# Mutations in a minibinder against an NADPH-dependent FMN reductase-like protein

The target was an NADPH-dependent FMN reductase-like domain-containing protein from Actinomycetes.

Target sequence: MRVVDLAELNLPFHDEPGQPVDGGPYAHEHTRRWSEATDAADAFVFVMPEYNRGYSAPLKNALDYLYREWHHKPAGFVSYGMSSAGMRAVEQLKPVLGALRMVPLAESVNIGLRQAVADDGTFMPSAPMRAAAQGMLDELRLIAELMSAARIEVRA

Starting binder sequence: MRDRRDKDDDDDVDDDDFDDAKIIAIFDDKDNDGKFAIVVKAIIEFIKEILEELIEKRRRRKD

Here is the predicted structure of the unmutated complex.
């Protein structure tokens, strides 16, 4: 599993002169690098907090940069927060992923920080949390294989 | 130790390349004012651990 930190990626606000739906050529090197990394993936896991019942602005910006690179790929979710464990942000993200022709998974990992983090800051995953991660990752792998096979079959 | 089983296990490891090379975890640690940065990294390591366990479990069942 490759990890992309949006802070290290450090995309400016969307600055391509063309429309993402046109699929390039991209004017900026940061877009070309992001496109190459995203296009190479068969599946995504979004590790996300909740802000004001929504997902983060950096995440929306990263999604908005590209179009075809997202198509027909499953997305799993690992949300975290205090009261809702980030579940509301996940639900708001799903229509965006639908517009990008992705497959958002029904199973997600929702982490309540009050329950999962000890007083000393140690992360303590529960047995139900392990089961949710197993279920989400199993489904992610299954759908990634099915979608990859479908793309190969159409192009053959 | 007996090298024959190691060679056969190496031939079955090709399935891991699909899962490892093809899944991207995307996260935003700027969400934390510093107090949850360690927790977010621990969450990511937890997900990696579970994925590695599932890959290993599937490989053993195929054998």
């Amino acid at each position: 599993m490759r990890v992309v930190d949006l802070a290290e990626l450090n995309l400016p606000f969307h600055d391509e002169p063309g429309q993402p739906v046109d699929g390039g050529p991209y004017a900026h090197e940061h877009t070309r690098r992001w496109s190459e990394a995203t296009d190479a993936a068969d599946a995504f896991v979004f590790v996300m907090p909740e802000y004001n019942r929504g997902y983060s602005a950096p995440l929306k910006n990263a999604l908005d940069y590209l179009y075809r690179e997202w198509h027909h790929k499953p997305a799993g979710f690992v949300s975290y927060g205090m009261s809702s464990a980030g579940m509301r942000a996940v639900e708001q993200l799903k229509p965006v992923l639908g517009a990008l022709r992705m497959v958002p998974l029904a199973e997600s990992v929702n982490i309540g920080l009050r329950q999962a983090v000890a007083d000393d800051g140690t992360f303590m995953p529960s047995a139900p949390m392990r089961a949710a991660a197993q279920g989400m990752l199993d489904e992610l792998r299954l759908i990634a294989e099915l979608m990859s096979a479908a793309r190969i079959e159409v192009r053959a | 130790m007996r090298d024959r089983r190691d060679k056969d296990d190496d031939d079955d490891v090709d399935d891991d390349d699909f899962d490892d090379a093809k899944i991207i975890a995307i996260f935003d640690d700027k969400d934390n004012d510093g107090k949850f940065a360690i927790v977010v990294k621990a969450i990511i390591e937890f997900i990696k651990e579970i994925l590695e366990e599932l890959i290993e479990k599937r490989r053993r069942r195929k054998d």

All structures and binding effects described here were computed, and would have to be confirmed by experiment.

(1) K7L left predicted binding essentially unchanged. Neither lysine nor leucine made a lasting contact with the target from this binder loop, and the starting design was retained.

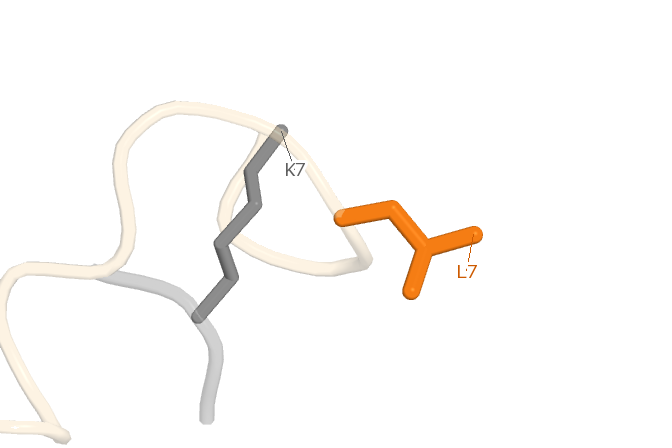
K7L, with the old binder overlaid on the new pose, the old side chain gray and the new one orange; target residues, blue in close-ups, are too distant to appear. In every panel, a dashed line is a polar contact in that particular model; the text goes by what most predictions agree on, which may be fewer bonds.

(2) A25I was predicted to strengthen binding. In the binder's strand, alanine had touched target M1 and formed backbone hydrogen bonds with target R2 and V4. Isoleucine kept these and also reached target V3, although binder I23 and I47 lost contact with target M1, and binder I24 with target R2. The larger, β-branched side chain probably suited the strand and filled hydrophobic space that alanine left open. This candidate became the best design so far.

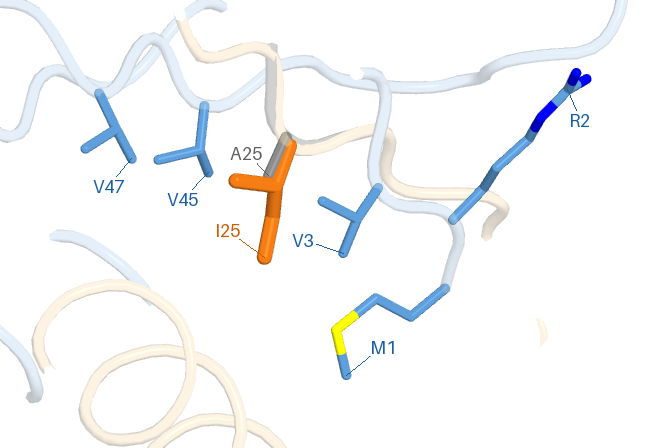
A25I with target M1, R2, V3, V45 and V47.

(3) Adding D29S increased predicted affinity. The aspartate, in the loop after the binder's strand, had only grazed target D5 and A7, whereas serine hydrogen-bonded to D5 through both backbone and side chain. Replacing a negative charge beside an acidic residue with a hydrogen-bond donor plausibly explained the gain. Elsewhere, binder D20 gained a salt bridge with target R141, and binder D28 lost its hydrogen bond to target S56. A25I/D29S was carried forward as the best design so far.

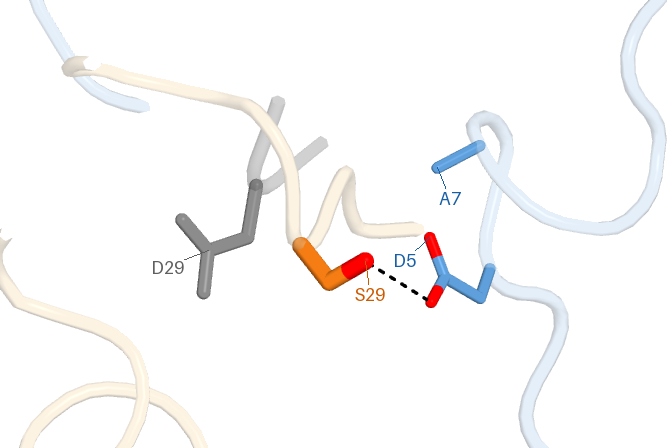
D29S with target D5 and A7.

(4) D11V made no appreciable difference to predicted binding and was not kept. This binder loop position had no stable target contact with either side chain.

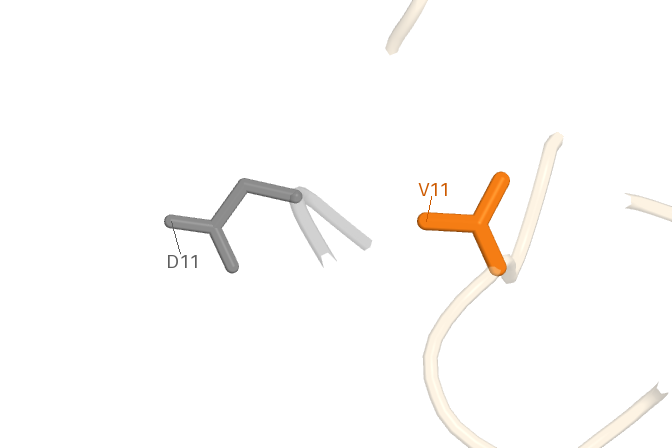
D11V, with the old binder overlaid on the new pose and no target residue near enough to draw.

(5) With R58E, predicted affinity stayed about level. Near the end of the binder's helix, arginine had formed a salt bridge with target E145 while lying close to the positive target R141. Glutamate reversed this, pairing with R141 while lying close to E145. Either charge thus met both attraction and repulsion, which may explain the tie, and arginine was retained.

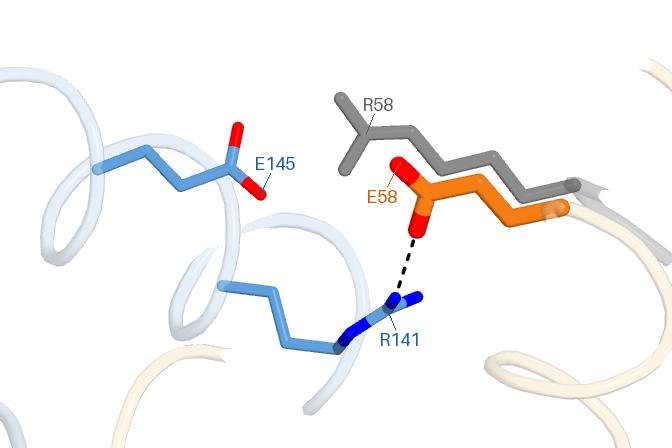
R58E with target R141 and E145.

(6) D31K was predicted neither to improve nor to impair binding. The binder loop aspartate had rested against target P49 and Y51 and hydrogen-bonded to the latter; lysine instead lay against target A7 and E8. Binder K30 took up a hydrogen bond to target Y51, possibly compensating. The mutation was not adopted.

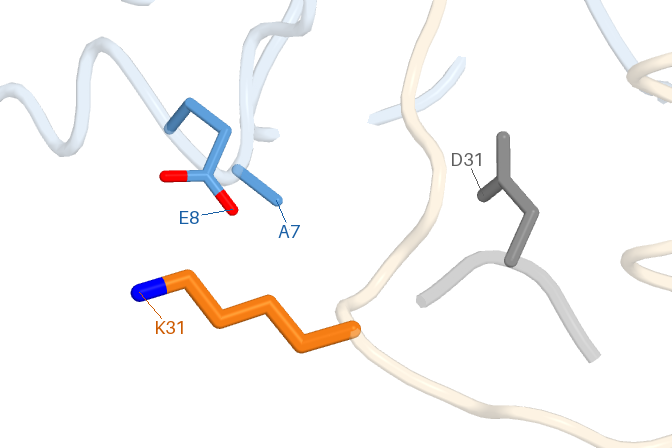
D31K with target A7 and E8, the old binder overlaid on the new pose.

(7) L51K had little effect on predicted affinity and was set aside. Leucine in the binder's helix had contacted target M1 and R141, and lysine kept only M1. Its long aliphatic stem may have stood in for part of the leucine.

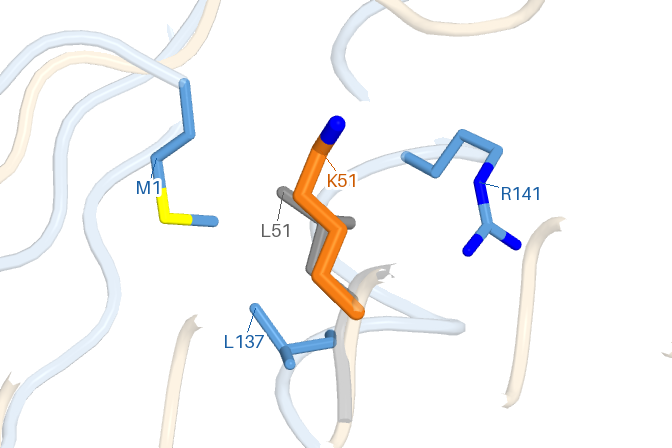
L51K with target M1, L137 and R141.

(8) The I55M candidate matched the best design so far in predicted binding and did not replace it. Methionine turned a marginal contact between this binder helix position and target R141 into a fuller one, but the salt bridge from binder D20 to R141 disappeared, perhaps offsetting it.

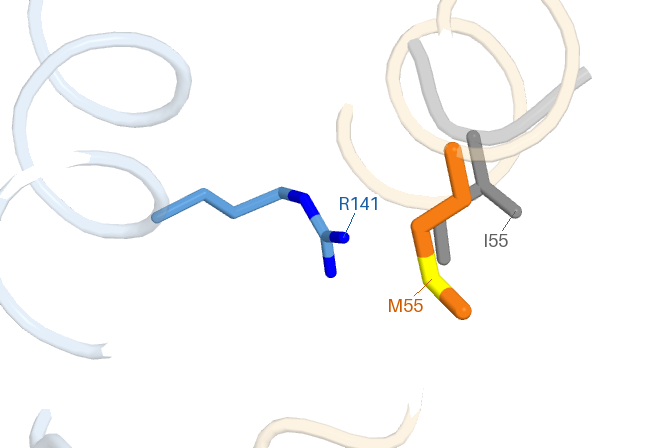
I55M with target R141.

(9) V39A left predicted affinity much as it was. Alanine in the binder's helix still reached target V117, as valine had, and binder K35 gained a salt bridge with target D119. Valine was kept, although its extra bulk appeared dispensable.

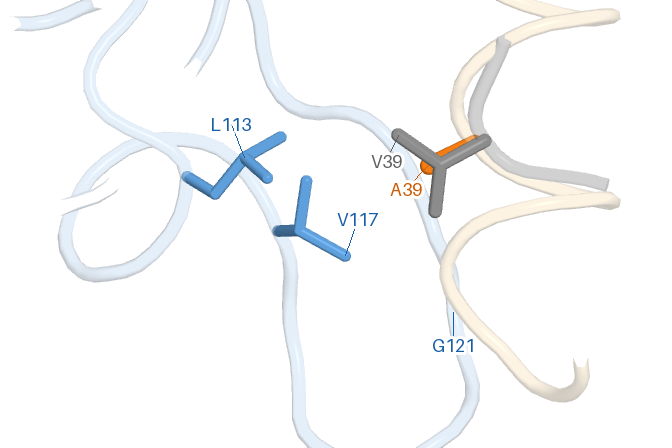
V39A with target L113, V117 and G121.

(10) A21V produced no clear change in predicted binding and was not kept. In the loop before the binder's strand, alanine had only brushed target D42, A144 and E145. Valine made firmer contact with E145, while the salt bridge between binder D20 and target R141 was lost.

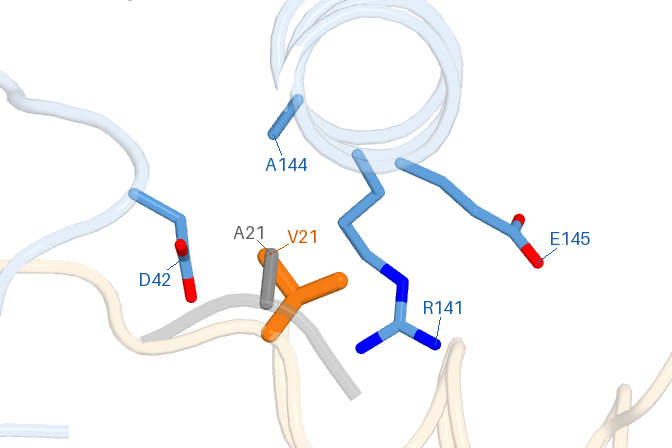
A21V with target D42, R141, A144 and E145.

(11) I26E was predicted to weaken binding greatly. Isoleucine in the binder's strand had nestled against target L6, F44 and F46, with backbone hydrogen bonds to target V45 and V47. Glutamate contacted target L6 and L59 but lost the phenylalanines and those hydrogen bonds, and binder K22 lost its hydrogen bonds to target D42. Placing a charge in this hydrophobic site was probably costly and seemed to disturb the strand pairing as well. The candidate was rejected.

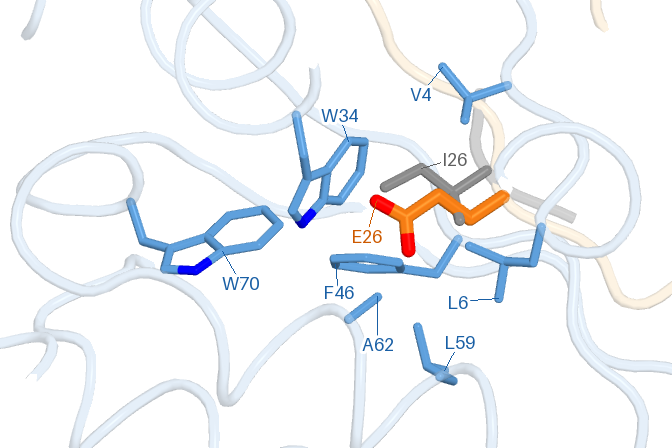
I26E with target V4, L6, W34, F46, L59, A62 and W70.

(12) After D19E, predicted affinity was about the same. Aspartate in this binder loop had no persistent target contact, and the longer glutamate only skimmed target E145. Aspartate was retained.

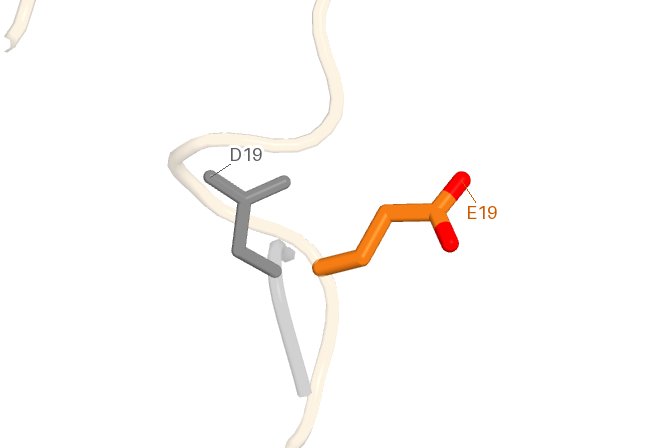
D19E, with no target residue near enough to draw.

(13) I47A sharply decreased predicted affinity and was discarded. From the binder's helix, isoleucine had contacted both V78 in a target strand and L137 in a target helix. Alanine scarcely reached L137, probably leaving a cavity in the hydrophobic interface. Hydrogen bonds from binder D31 and N32 to target Y51 were also lost.

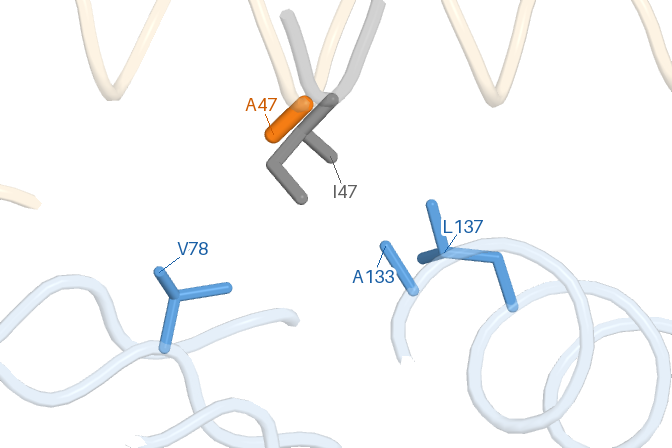
I47A with target V78, A133 and L137.

(14) With I50Y, predicted binding was weaker. Isoleucine in the binder's helix had fitted against R130, A133, Q134 and L137 along a target helix, whereas tyrosine kept only Q134 and L137. The long, rigid aromatic side chain likely fitted this surface less well than a compact aliphatic one. Isoleucine stayed.

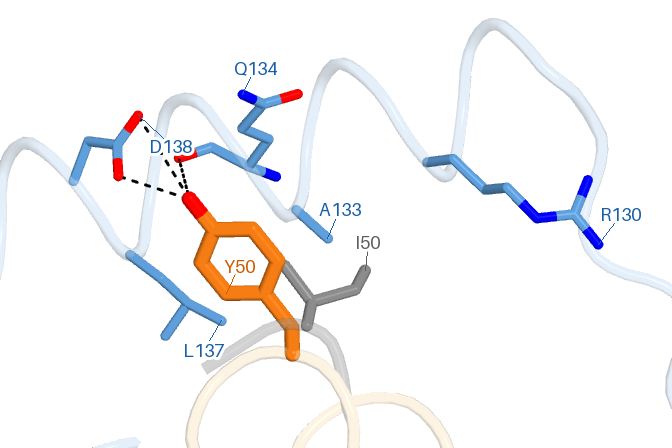
I50Y with target R130, A133, Q134, L137 and D138.

(15) F27I was predicted to impair binding and was not kept. At the end of the binder's strand, phenylalanine had lain across target V3, V4, D5 and V47. Isoleucine preserved the backbone hydrogen bonds with target V4 and L6 but lost the packing against V4, and binder I25 lost contact with target M1. The smaller side chain apparently could not cover the same surface as the ring.

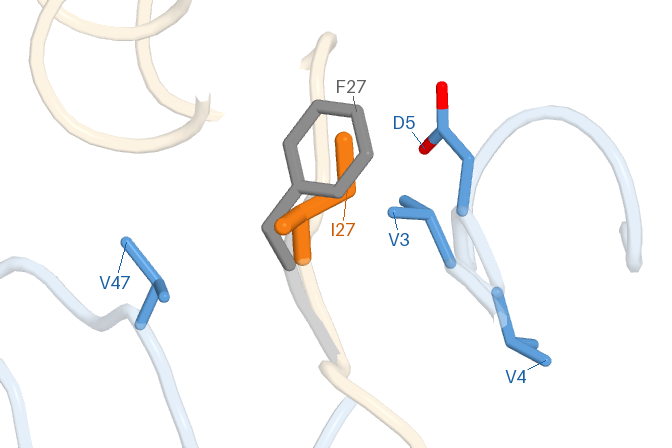
F27I with target V3, V4, D5 and V47.

(16) K30R did not noticeably alter predicted affinity. Arginine kept this binder loop's contact with target A7 and added a hydrogen bond to the backbone of target L6, while binder D20 lost its salt bridge with target R141. With no net benefit, lysine was retained.

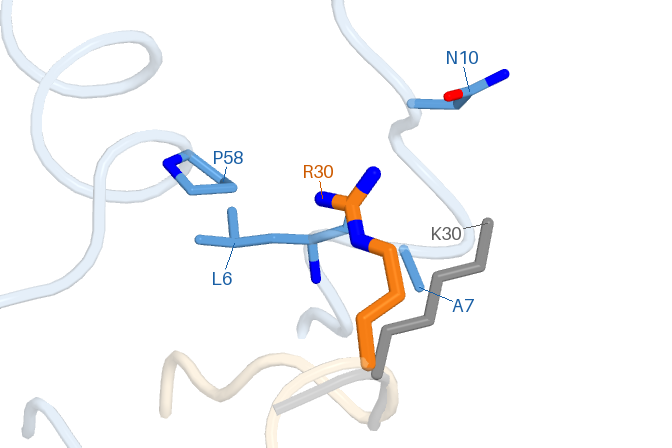
K30R with target L6, A7, N10 and P58.

(17) F27L decreased predicted affinity and was rejected. The binder strand's backbone hydrogen bonds with target V4 and L6 again survived, but leucine packed only against target D5 and V47, giving up V3 and V4. Binder I44 also lost contact with target V3. Together with F27I, this suggested that the site favored the breadth of an aromatic ring over hydrophobicity alone.

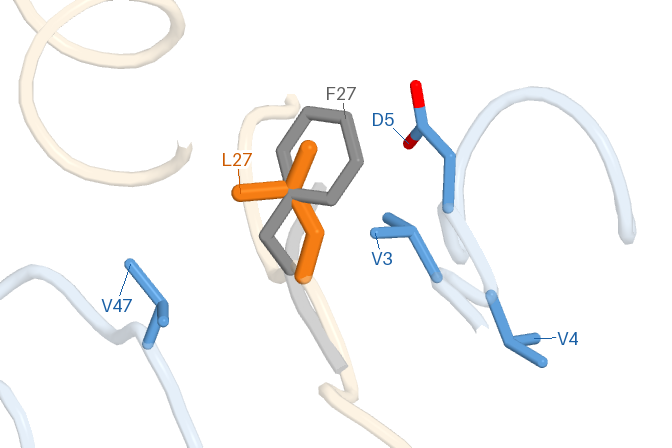
F27L with target V3, V4, D5 and V47.

(18) L51F was neutral for predicted binding and was not adopted. Like lysine at this binder helix position, phenylalanine kept the contact with target M1 and lost that with target R141. The position appeared permissive, accepting aliphatic, basic and aromatic side chains.

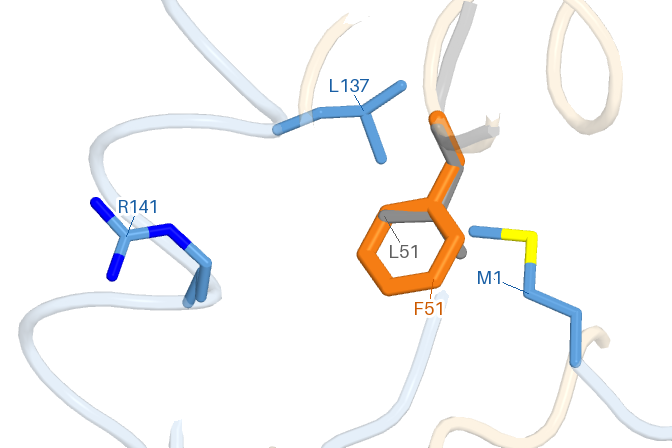
L51F with target M1, L137 and R141.

(19) A21I gave about the same predicted affinity as the best design so far. Isoleucine in this binder loop settled against target D42, A144 and E145, which alanine had hardly reached, but binder D20 lost its salt bridge with target R141. As with valine, added hydrophobic bulk probably gained little on this largely acidic patch, and alanine was kept.

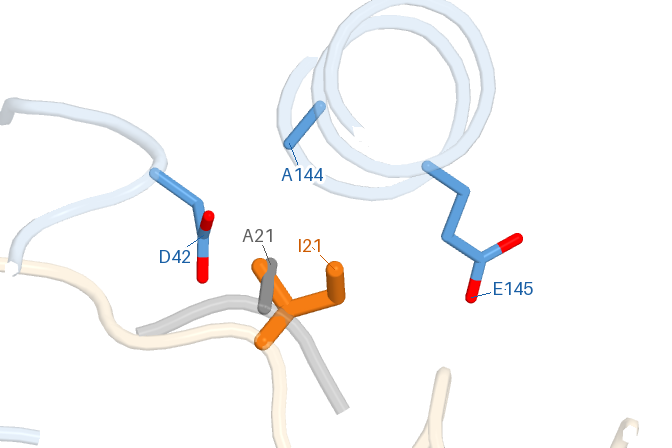
A21I with target D42, A144 and E145.

The best design overall was A25I/D29S. Its predicted binding was much stronger than that of the starting design, and its interface was modelled with confidence.

Final binder sequence: MRDRRDKDDDDDVDDDDFDDAKIIIIFDSKDNDGKFAIVVKAIIEFIKEILEELIEKRRRRKD

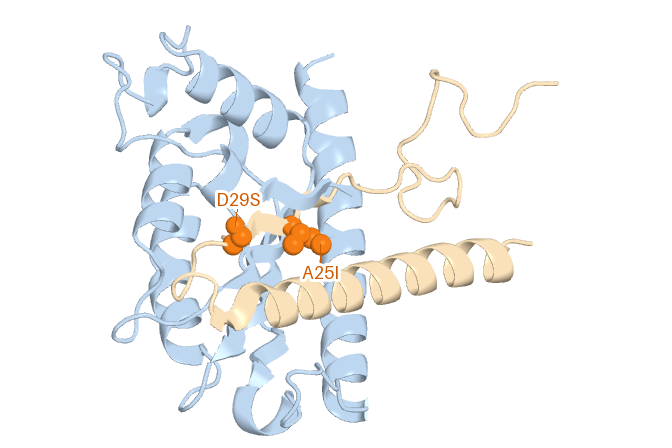
The final complex, with the target pale blue, the binder pale orange and the side chains changed by A25I/D29S as orange spheres.

For this target, the predictions favored a binder strand at positions 23–27 that paired through its backbone with target R2–L6 on one side and A43–V47 on the other. Its preferred side chains were hydrophobic and large enough to fill their sites: isoleucine at 25 against target M1 and V3, isoleucine at 26 against target L6, F44 and F46, and phenylalanine at 27 across target V3–D5 and V47. At binder position 29, a small, neutral hydrogen-bond donor was favored over an acid beside target D5. The binder's helix supplied a further hydrophobic surface, with branched aliphatic residues preferred at 47, against target V78 and L137, and at 50, along target R130–L137. Binder I43 and F46 also made broad contacts but were not varied.

The predictions argued most strongly against an acidic residue at binder position 26 and truncation at 47, and also against aliphatic replacements for the ring at 27 and tyrosine at 50. The mutations tried at binder positions 7, 11, 19, 21, 30, 31, 39, 51, 55 and 58 were tolerated but brought no predicted gain, even where they added contacts.